The starting design is a nanobody modelled against a DNA-binding XRE family transcriptional regulator from Nonomuraea soli.

Target: MRTTTAPPARRPMVRLRTSQWDRIKRAHGYTTDEACAQKLQVARTTITRIKSGDVEPSQKFIAALLWHFQGARFEDLFEVVVSSNAAEPTR

Starting nanobody: QVQLVETGGGLVQAGGSLRLSCAASGNTISDYILGWYRQAPGKQRELVAAITPRGITNYADSVQGRFTISRDNAKNAVYLQMNSLTPEDTAVYFCNAILLGPGLSSDEYDYWGQGTQVTVSS

Modelled complex:
């Protein structure tokens, strides 16, 4: 049996490690995501959506975090996951 | 498991200095972010200073220029030199160690000491 010509794609996605985010914030003296967002010059809602998984972190967001939190590496704050299965559309 | 023990607290006159020490056991702390936090009666615990494995430091605004955090990985220890103390610095001071890294559970890699009292009299 032949599959369709466009089977569901499996693709890697970047996610923020929320527990690591909370720890690095605390080590830099931020008690809220809002305070940290102001220093990063990003909208508070952008952080909320990234933490919930609604939005994938942009290249700009990743660069801002790693620049601001110079004690952390990419793999400390982010993970790469595969988000799709064969029977589902991408999303 | 990491166990953290603070020493060096005590009573000091305003304008004086103290040096806090935090000794770690159970595991090496060379890859940990180390920190000093403080809690005054009736207040929330707040960051005083933190130092990364690479030696990058971060200080609360209220202590910048007066306090210095340092680490000695060979002795498995972190220190806080506190100069120009004022009564507003009176608090219990806690040592903290956190490890960042892929696949780590949050509860096993965030350790606190029992605290040491610092009292600054006028």
């Amino acid at each position: 049996m032949r599959t369709t010509t466009a089977p569901p794609a499996r693709r890697p996605m970047v996610r923020l490690r929320t527990s690591q985010w909370d720890r690095i914030k605390r080590a830099h003296g931020y008690t809220t995501d809002e305070a940290c967002a102001q220093k990063l010059q990003v909208a508070r809602t952008t952080i909320t959506r990234i933490k919930s998984g609604d939005v994938e972190p942009s290249q700009k967001f990743i660069a801002a975090l790693l620049w601001h939190f110079q004690g952390a590496r990419f793999e400390d704050l982010f993970e790469v996951v595969v988000s799709s299965n064969a029977a589902e559309p991408t999303r | 498991q990491v166990q953290l023990v603070e020493t060096g607290g005590g009573l000091v006159q305003a304008g004086g200095s103290l040096r806090l020490s935090c000794a770690a056991s159970g595991n090496t702390i060379s890859d940990y972010i180390l920190g000093w936090y403080r809690q005054a009666p009736g207040k929330q615990r707040e960051l005083v200073a933190a130092i990364t494995p690479r030696g990058i430091t971060n200080y609360a605004d209220s202590v910048q220029g007066r306090f210095t955090i340092s680490r000695d990985n060979a002795k498995n220890a972190v220190y806080l030199q506190m100069n120009s103390l004022t009564p507003e610095d009176t608090a219990v001071y806690f040592c903290n160690a956190i490890l960042l890294g892929p696949g780590l559970s949050s509860d096993e890699y965030d350790y606190w000491g029992q605290g040491t009292q610092v009292t600054v009299s006028s």

Residues are numbered sequentially along each chain. The nanobody's CDR3 lies along the target's helical Gln20, Arg23 and Arg26 and reaches Glu75 and Asp76. Its framework and CDR2 cover target residues 26 to 29, with CDR2 also meeting Gln70 and Gly71.

All structures and binding effects here are computed, not measured. Each mutant is compared with the template, the best design so far. Mutations are always in the nanobody.

## Leu100His/Gly101Gln

In CDR3, Leu100 nestles among the target's Gln20, Arg23, Ile24 and Asp76, while Gly101's backbone hydrogen-bonds to Gln20. What does Leu100His/Gly101Gln do? It is predicted to impair binding, and the mutant cannot be placed reliably. Histidine may suit a leucine's niche poorly, or glutamine may crowd the loop.

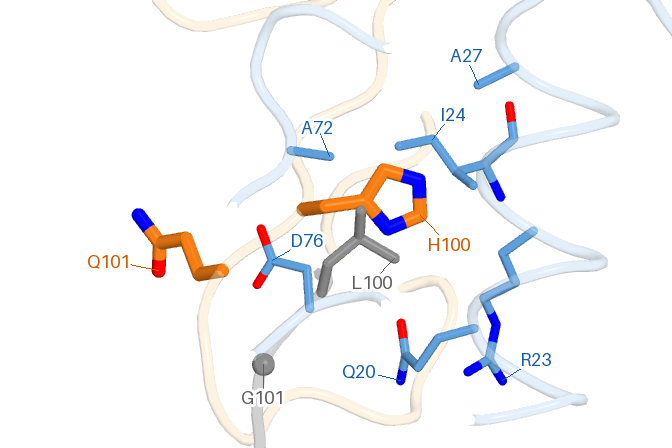
Leu100His/Gly101Gln near target Gln20, Arg23, Ile24 and Asp76, with old side chains gray, new ones orange and target residues blue. Only one of the repeated predictions is pictured each time, with dashes for its possible hydrogen bonds; the text counts only contacts that most of the models share.

## Ile98Arg/Asp110Pro

CDR3's Ile98 rests against target Arg23, and Asp110 forms a salt bridge with target Arg26. How does Ile98Arg/Asp110Pro fare? The pair is predicted to impair binding, leaving the pose uncertain. Adding positive charge and removing negative charge probably both sit badly beside arginines.

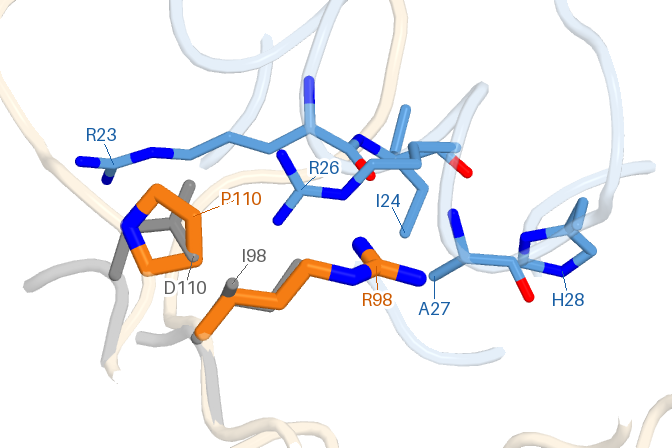
Ile98Arg/Asp110Pro, overlaid on the template's pose, near target Arg23 and Arg26.

## Asn96Asp

Asn96, at the base of CDR3, grazes target Arg26. What follows from Asn96Asp? Despite offering an opposite charge, it is predicted to impair binding, and no dependable pose emerges. This spot may need a neutral amide.

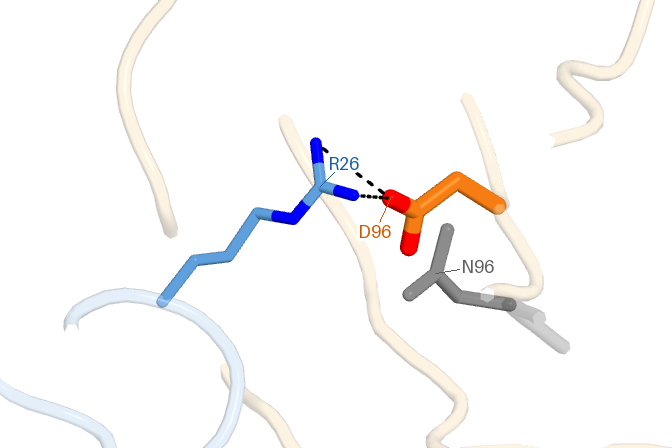
Asn96Asp beside target Arg26.

## Tyr109Gly

CDR3's Tyr109 only brushes target Arg23. What happens with Tyr109Gly? It is predicted to improve binding and becomes the template. Glycine's own contact is marginal, but neighbouring Glu108 gains a backbone hydrogen bond to Arg23. Glycine may let the loop settle more comfortably.

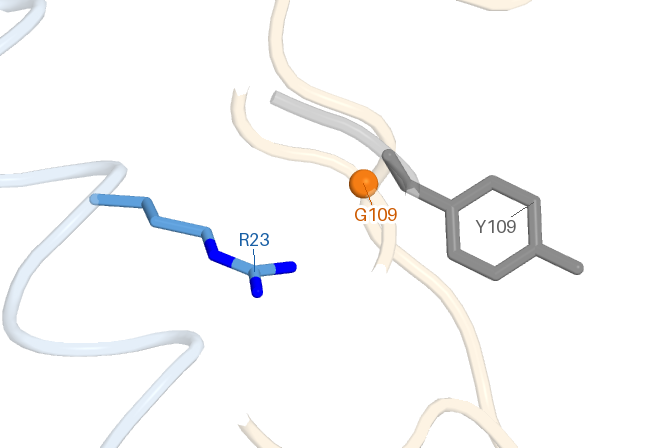
Tyr109Gly beside target Arg23.

## Ile33Thr/Leu100Val

Ile33 in CDR1 lightly touches target Ile24 and Ala27, while Leu100 lies against Gln20, Arg23 and Asp76. What about Ile33Thr/Leu100Val? It is predicted to impair binding greatly, with no trustworthy pose. Both side chains shrink, plausibly leaving hydrophobic space unfilled, though their effects cannot be separated.

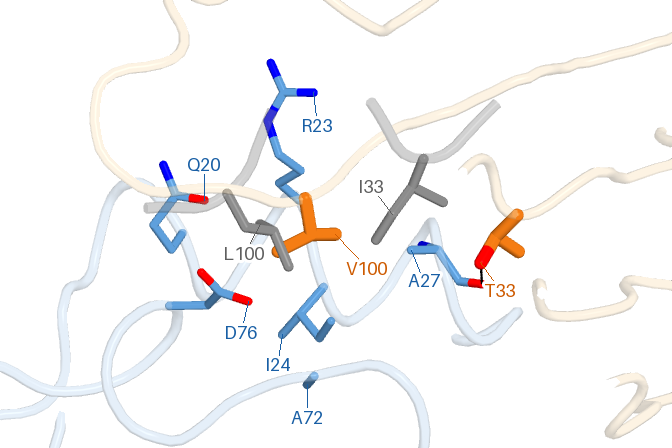
Ile33Thr/Leu100Val near target Gln20, Arg23, Ile24, Ala27 and Asp76.

## Arg54Gln/Ser106Asp

CDR2's Arg54 sits near the like charge of target Arg73, and CDR3's Ser106 now just skims Arg23. What does Arg54Gln/Ser106Asp bring? This mutant is predicted to improve binding and is carried forward. Gln54 grazes target Gly71, while Asp106 hydrogen-bonds to Ser19 and, through its backbone, to Arg23. Relieved repulsion, the new bonds or both could be responsible.

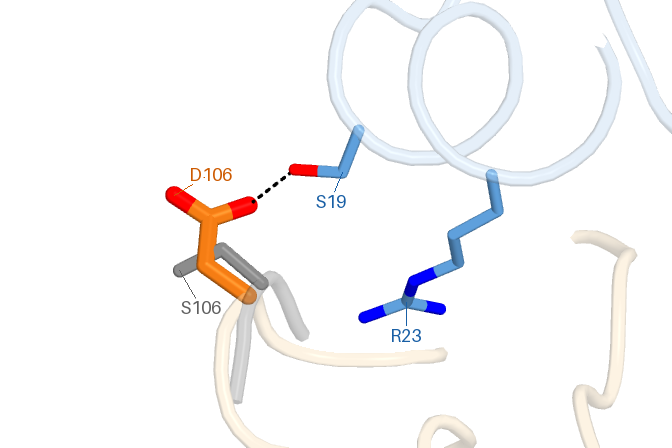
Ser106Asp beside target Ser19 and Arg23.

## Asp110Glu

Asp110 leans on target Arg23 and pairs with Arg26. What is the effect of Asp110Glu, one methylene longer? It is predicted to impair binding sharply. The salt bridge survives, but the contact with Arg23 goes, as do Glu108's bond to Arg23 and the contacts of nanobody Asn96 and Trp112 with Arg26. The extra length seems to unsettle the surrounding network.

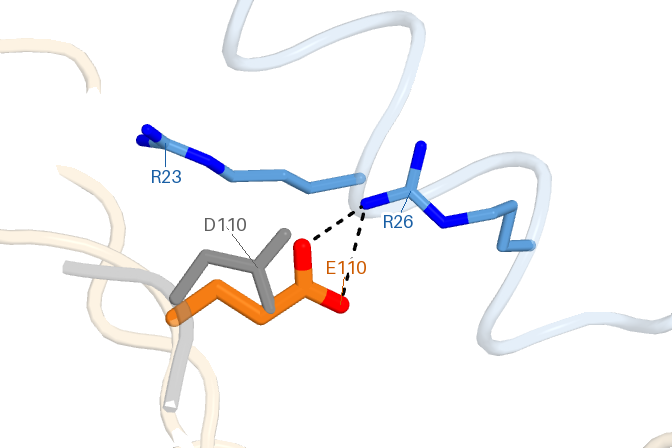
Asp110Glu beside target Arg23 and Arg26.

## Asn96Trp

In the current template, Asn96 hydrogen-bonds to target Arg26. How does Asn96Trp compare? It is predicted to impair binding severely, and its placement is unreliable. Taken with the aspartate result, this suggests a site suited to a small, neutral, polar side chain.

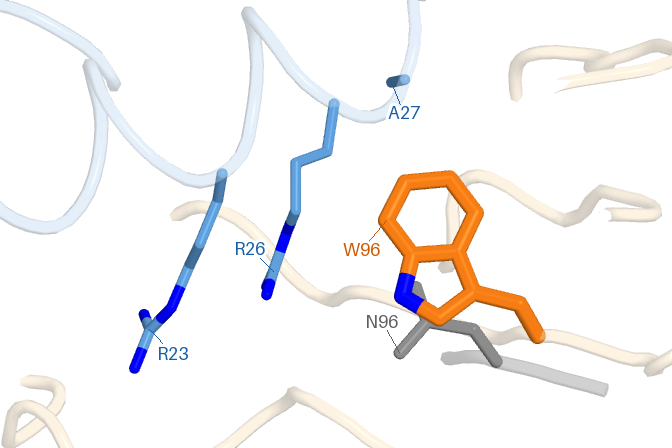
Asn96Trp near target Arg23, Arg26 and Ala27.

## Ile56Tyr/Leu104Ile

CDR2's Ile56 contacts target Gln70, and CDR3's Leu104 brushes Gln20 and Arg23. What comes of Ile56Tyr/Leu104Ile? The pair is predicted to improve binding, making it the new template. Tyr56 covers both Gln70 and Gly71, while Ile104 remains peripheral. Nanobody Ile33 now packs against Ile24, and Gln54 hydrogen-bonds to Gly71's backbone. A flat ring may suit this target loop, although the two mutations share the credit.

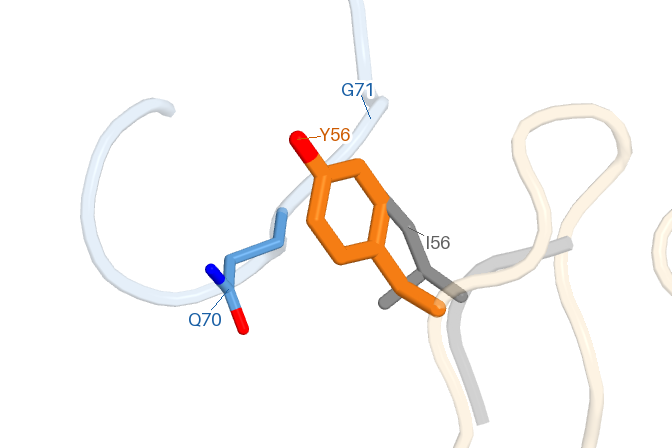
Ile56Tyr beside target Gln70 and Gly71.

## Gly109Tyr/Asp110Glu

Gly109 hardly meets target Arg23, whereas Asp110 now forms salt bridges with both Arg23 and Arg26. What does Gly109Tyr/Asp110Glu do? It is predicted to impair binding greatly. Glu110 keeps the bridges, Tyr109 lies against Gln20 and Arg23, and Asp106 gains a bridge to Arg23. However, the Ile33 packing and the Gln54 and Asn96 hydrogen bonds disappear, suggesting that local gains cost the wider fit.

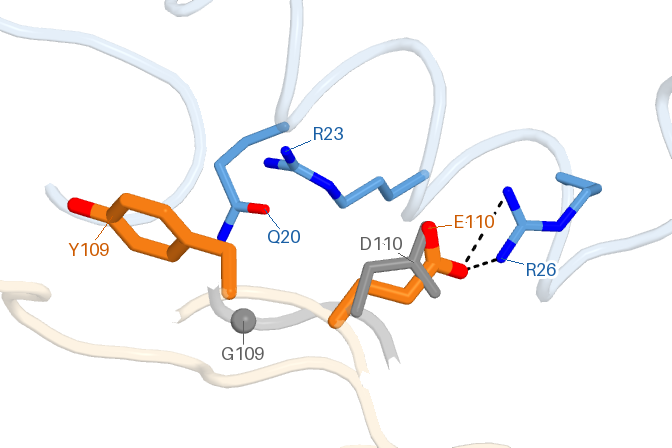
Gly109Tyr/Asp110Glu near target Gln20, Arg23 and Arg26.

## Gly109Tyr

What if Gly109, at the fringe of target Arg23, undergoes Gly109Tyr alone? This too is predicted to impair binding strongly. The ring scarcely reaches Arg23, and nanobody Ile33 loses its packing against Ile24. The contacts hardly explain so large an effect, which may reflect loop shape.

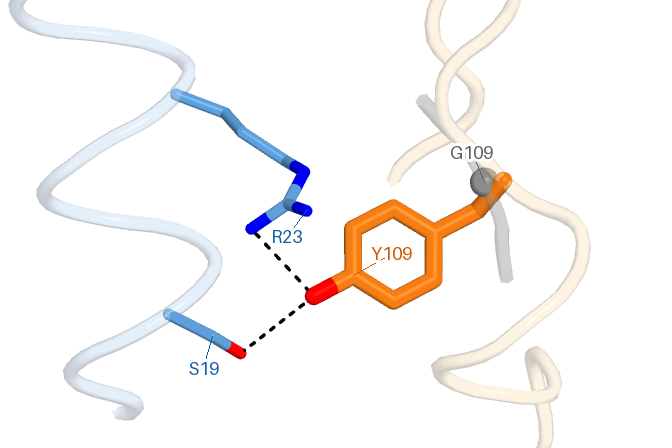
Gly109Tyr near target Ser19 and Arg23.

## Leu99Arg/Asp110Glu

CDR3's Leu99 grazes target Arg23, and Asp110 bridges Arg23 and Arg26. How does Leu99Arg/Asp110Glu perform? It is predicted to impair binding. Arg99 stays marginal, and Glu110 bridges only Arg26. Asn96 loses its bond to Arg26, while Leu100 and Glu108 lose their hold on Arg23. Glutamate's length is again a suspect.

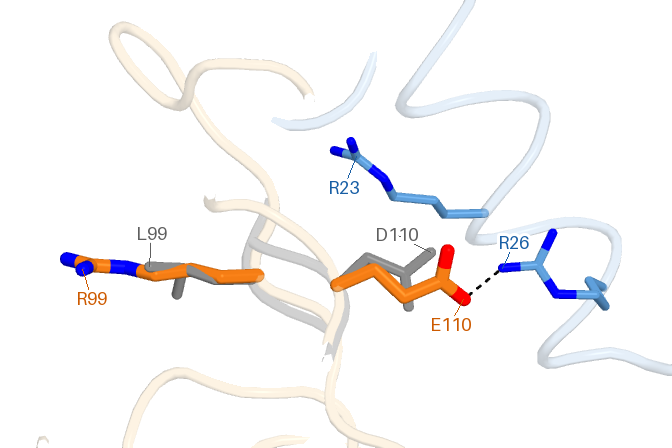
Leu99Arg/Asp110Glu near target Arg23 and Arg26.

## Asp110Glu on the current template

With Asp110 engaging both target arginines, what does Asp110Glu do by itself? Once more it is predicted to impair binding, though less steeply than on the earlier template. The same contacts vanish as in the previous mutant, so glutamate alone can account for those losses.

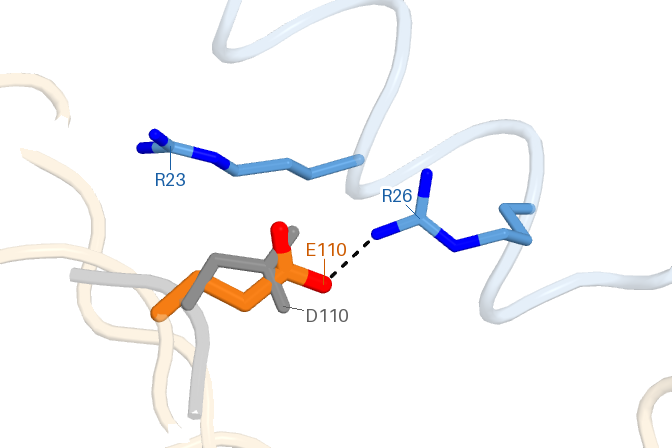
Asp110Glu beside target Arg23 and Arg26.

## Tyr56Glu/Asp106Thr

Tyr56 covers target Gln70 and Gly71, and Asp106 hydrogen-bonds to Ser19 and Arg23. What results from Tyr56Glu/Asp106Thr? It is predicted to impair binding heavily, with no reliable pose. Losing the ring, the aspartate or both could be the cause.

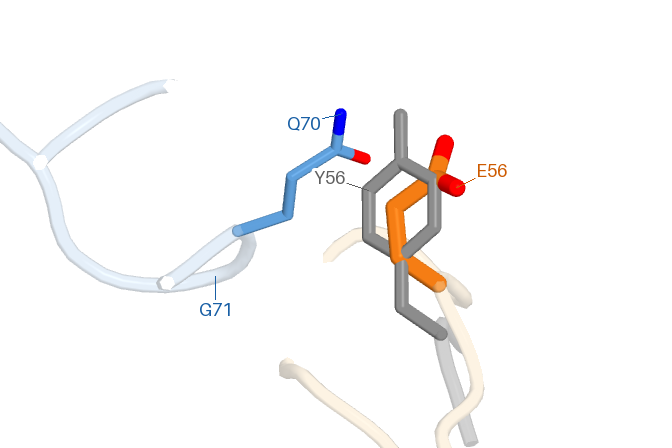
Tyr56Glu beside target Gln70 and Gly71.

## Tyr56Glu/Ile104Glu

Tyr56 lies over target Gln70 and Gly71, while Ile104 skims Gln20 and Arg23. And Tyr56Glu/Ile104Glu? This pair is predicted to impair binding greatly. Glu56 only grazes Gln70, and Glu104 only Arg17. Gln54's bond to Gly71 is lost, along with Ile33's packing against Ile24 and framework Leu47's against Ala27. Acidic side chains apparently do not help everywhere on this arginine-rich surface.

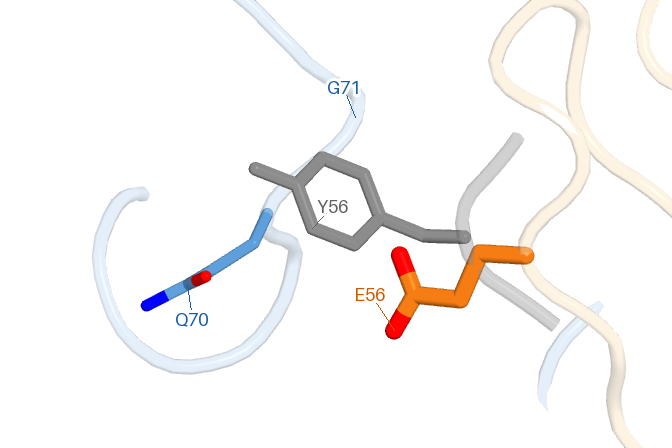
Tyr56Glu beside target Gln70 and Gly71.

## Ile104Pro/Glu108Lys

Ile104 lightly meets target Gln20 and Arg23, and Glu108's backbone bonds to Arg23. What does Ile104Pro/Glu108Lys change? It is predicted to impair binding. Pro104 makes no lasting contact, while Lys108 keeps the backbone bond. Proline may constrain the loop, or lysine may be repelled by the arginines.

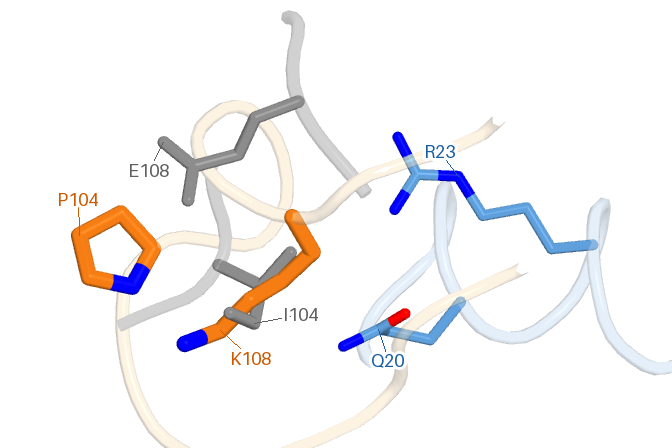
Ile104Pro/Glu108Lys near target Gln20 and Arg23.

## Tyr56Asn

Tyr56 spans target Gln70 and Gly71. What happens with Tyr56Asn alone? The change is predicted to impair binding. Asparagine just brushes Gln70 and leaves Gly71, supporting the idea that this position benefits from a broad packing surface.

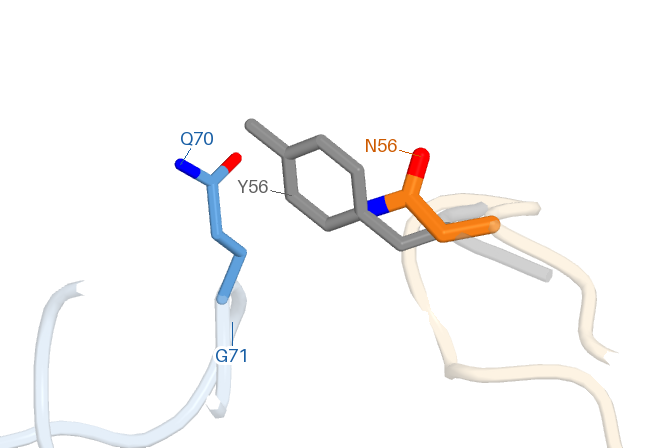
Tyr56Asn beside target Gln70 and Gly71.

## What this target wants

The best design carries Arg54Gln/Ile56Tyr/Leu104Ile/Ser106Asp/Tyr109Gly. It is predicted to bind far better than the start, and its interface is modelled with confidence.

Final nanobody: QVQLVETGGGLVQAGGSLRLSCAASGNTISDYILGWYRQAPGKQRELVAAITPQGYTNYADSVQGRFTISRDNAKNAVYLQMNSLTPEDTAVYFCNAILLGPGISDDEGDYWGQGTQVTVSS

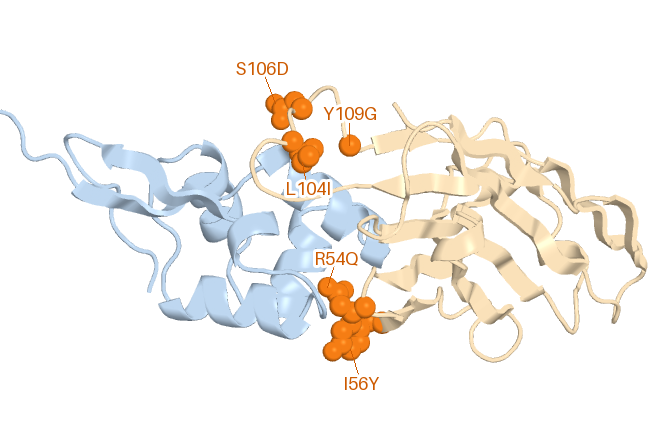
The final complex, with the target pale blue, the nanobody pale orange and side chains that differ from the start as orange spheres.

The predictions favor a CDR3 fitted closely around the target's Arg23 and Arg26. The nanobody's short, acidic Asp110 bridges both, neutral Asn96 hydrogen-bonds to Arg26, and the backbones of Asp106 and Glu108 hold Arg23. Asp106 also reaches Ser19. Glycine is preferred to tyrosine at nanobody position 109.

Nonpolar and aromatic side chains complete the interface. Nanobody Ile33, Ile98 and Leu100 cover the target's Arg23 and Ile24 region, while framework Tyr37, Leu47 and Trp112 meet target residues 26 to 29. At the target's Gln70 and Gly71 loop, the predictions favor aromatic Tyr56, accompanied by neutral Gln54.

They disfavor glutamate at nanobody position 110, aspartate or tryptophan at 96, and smaller polar residues at 56. Replacing Leu100 or adding positive charge to CDR3 also looks unfavorable, though both were tested only in paired mutations.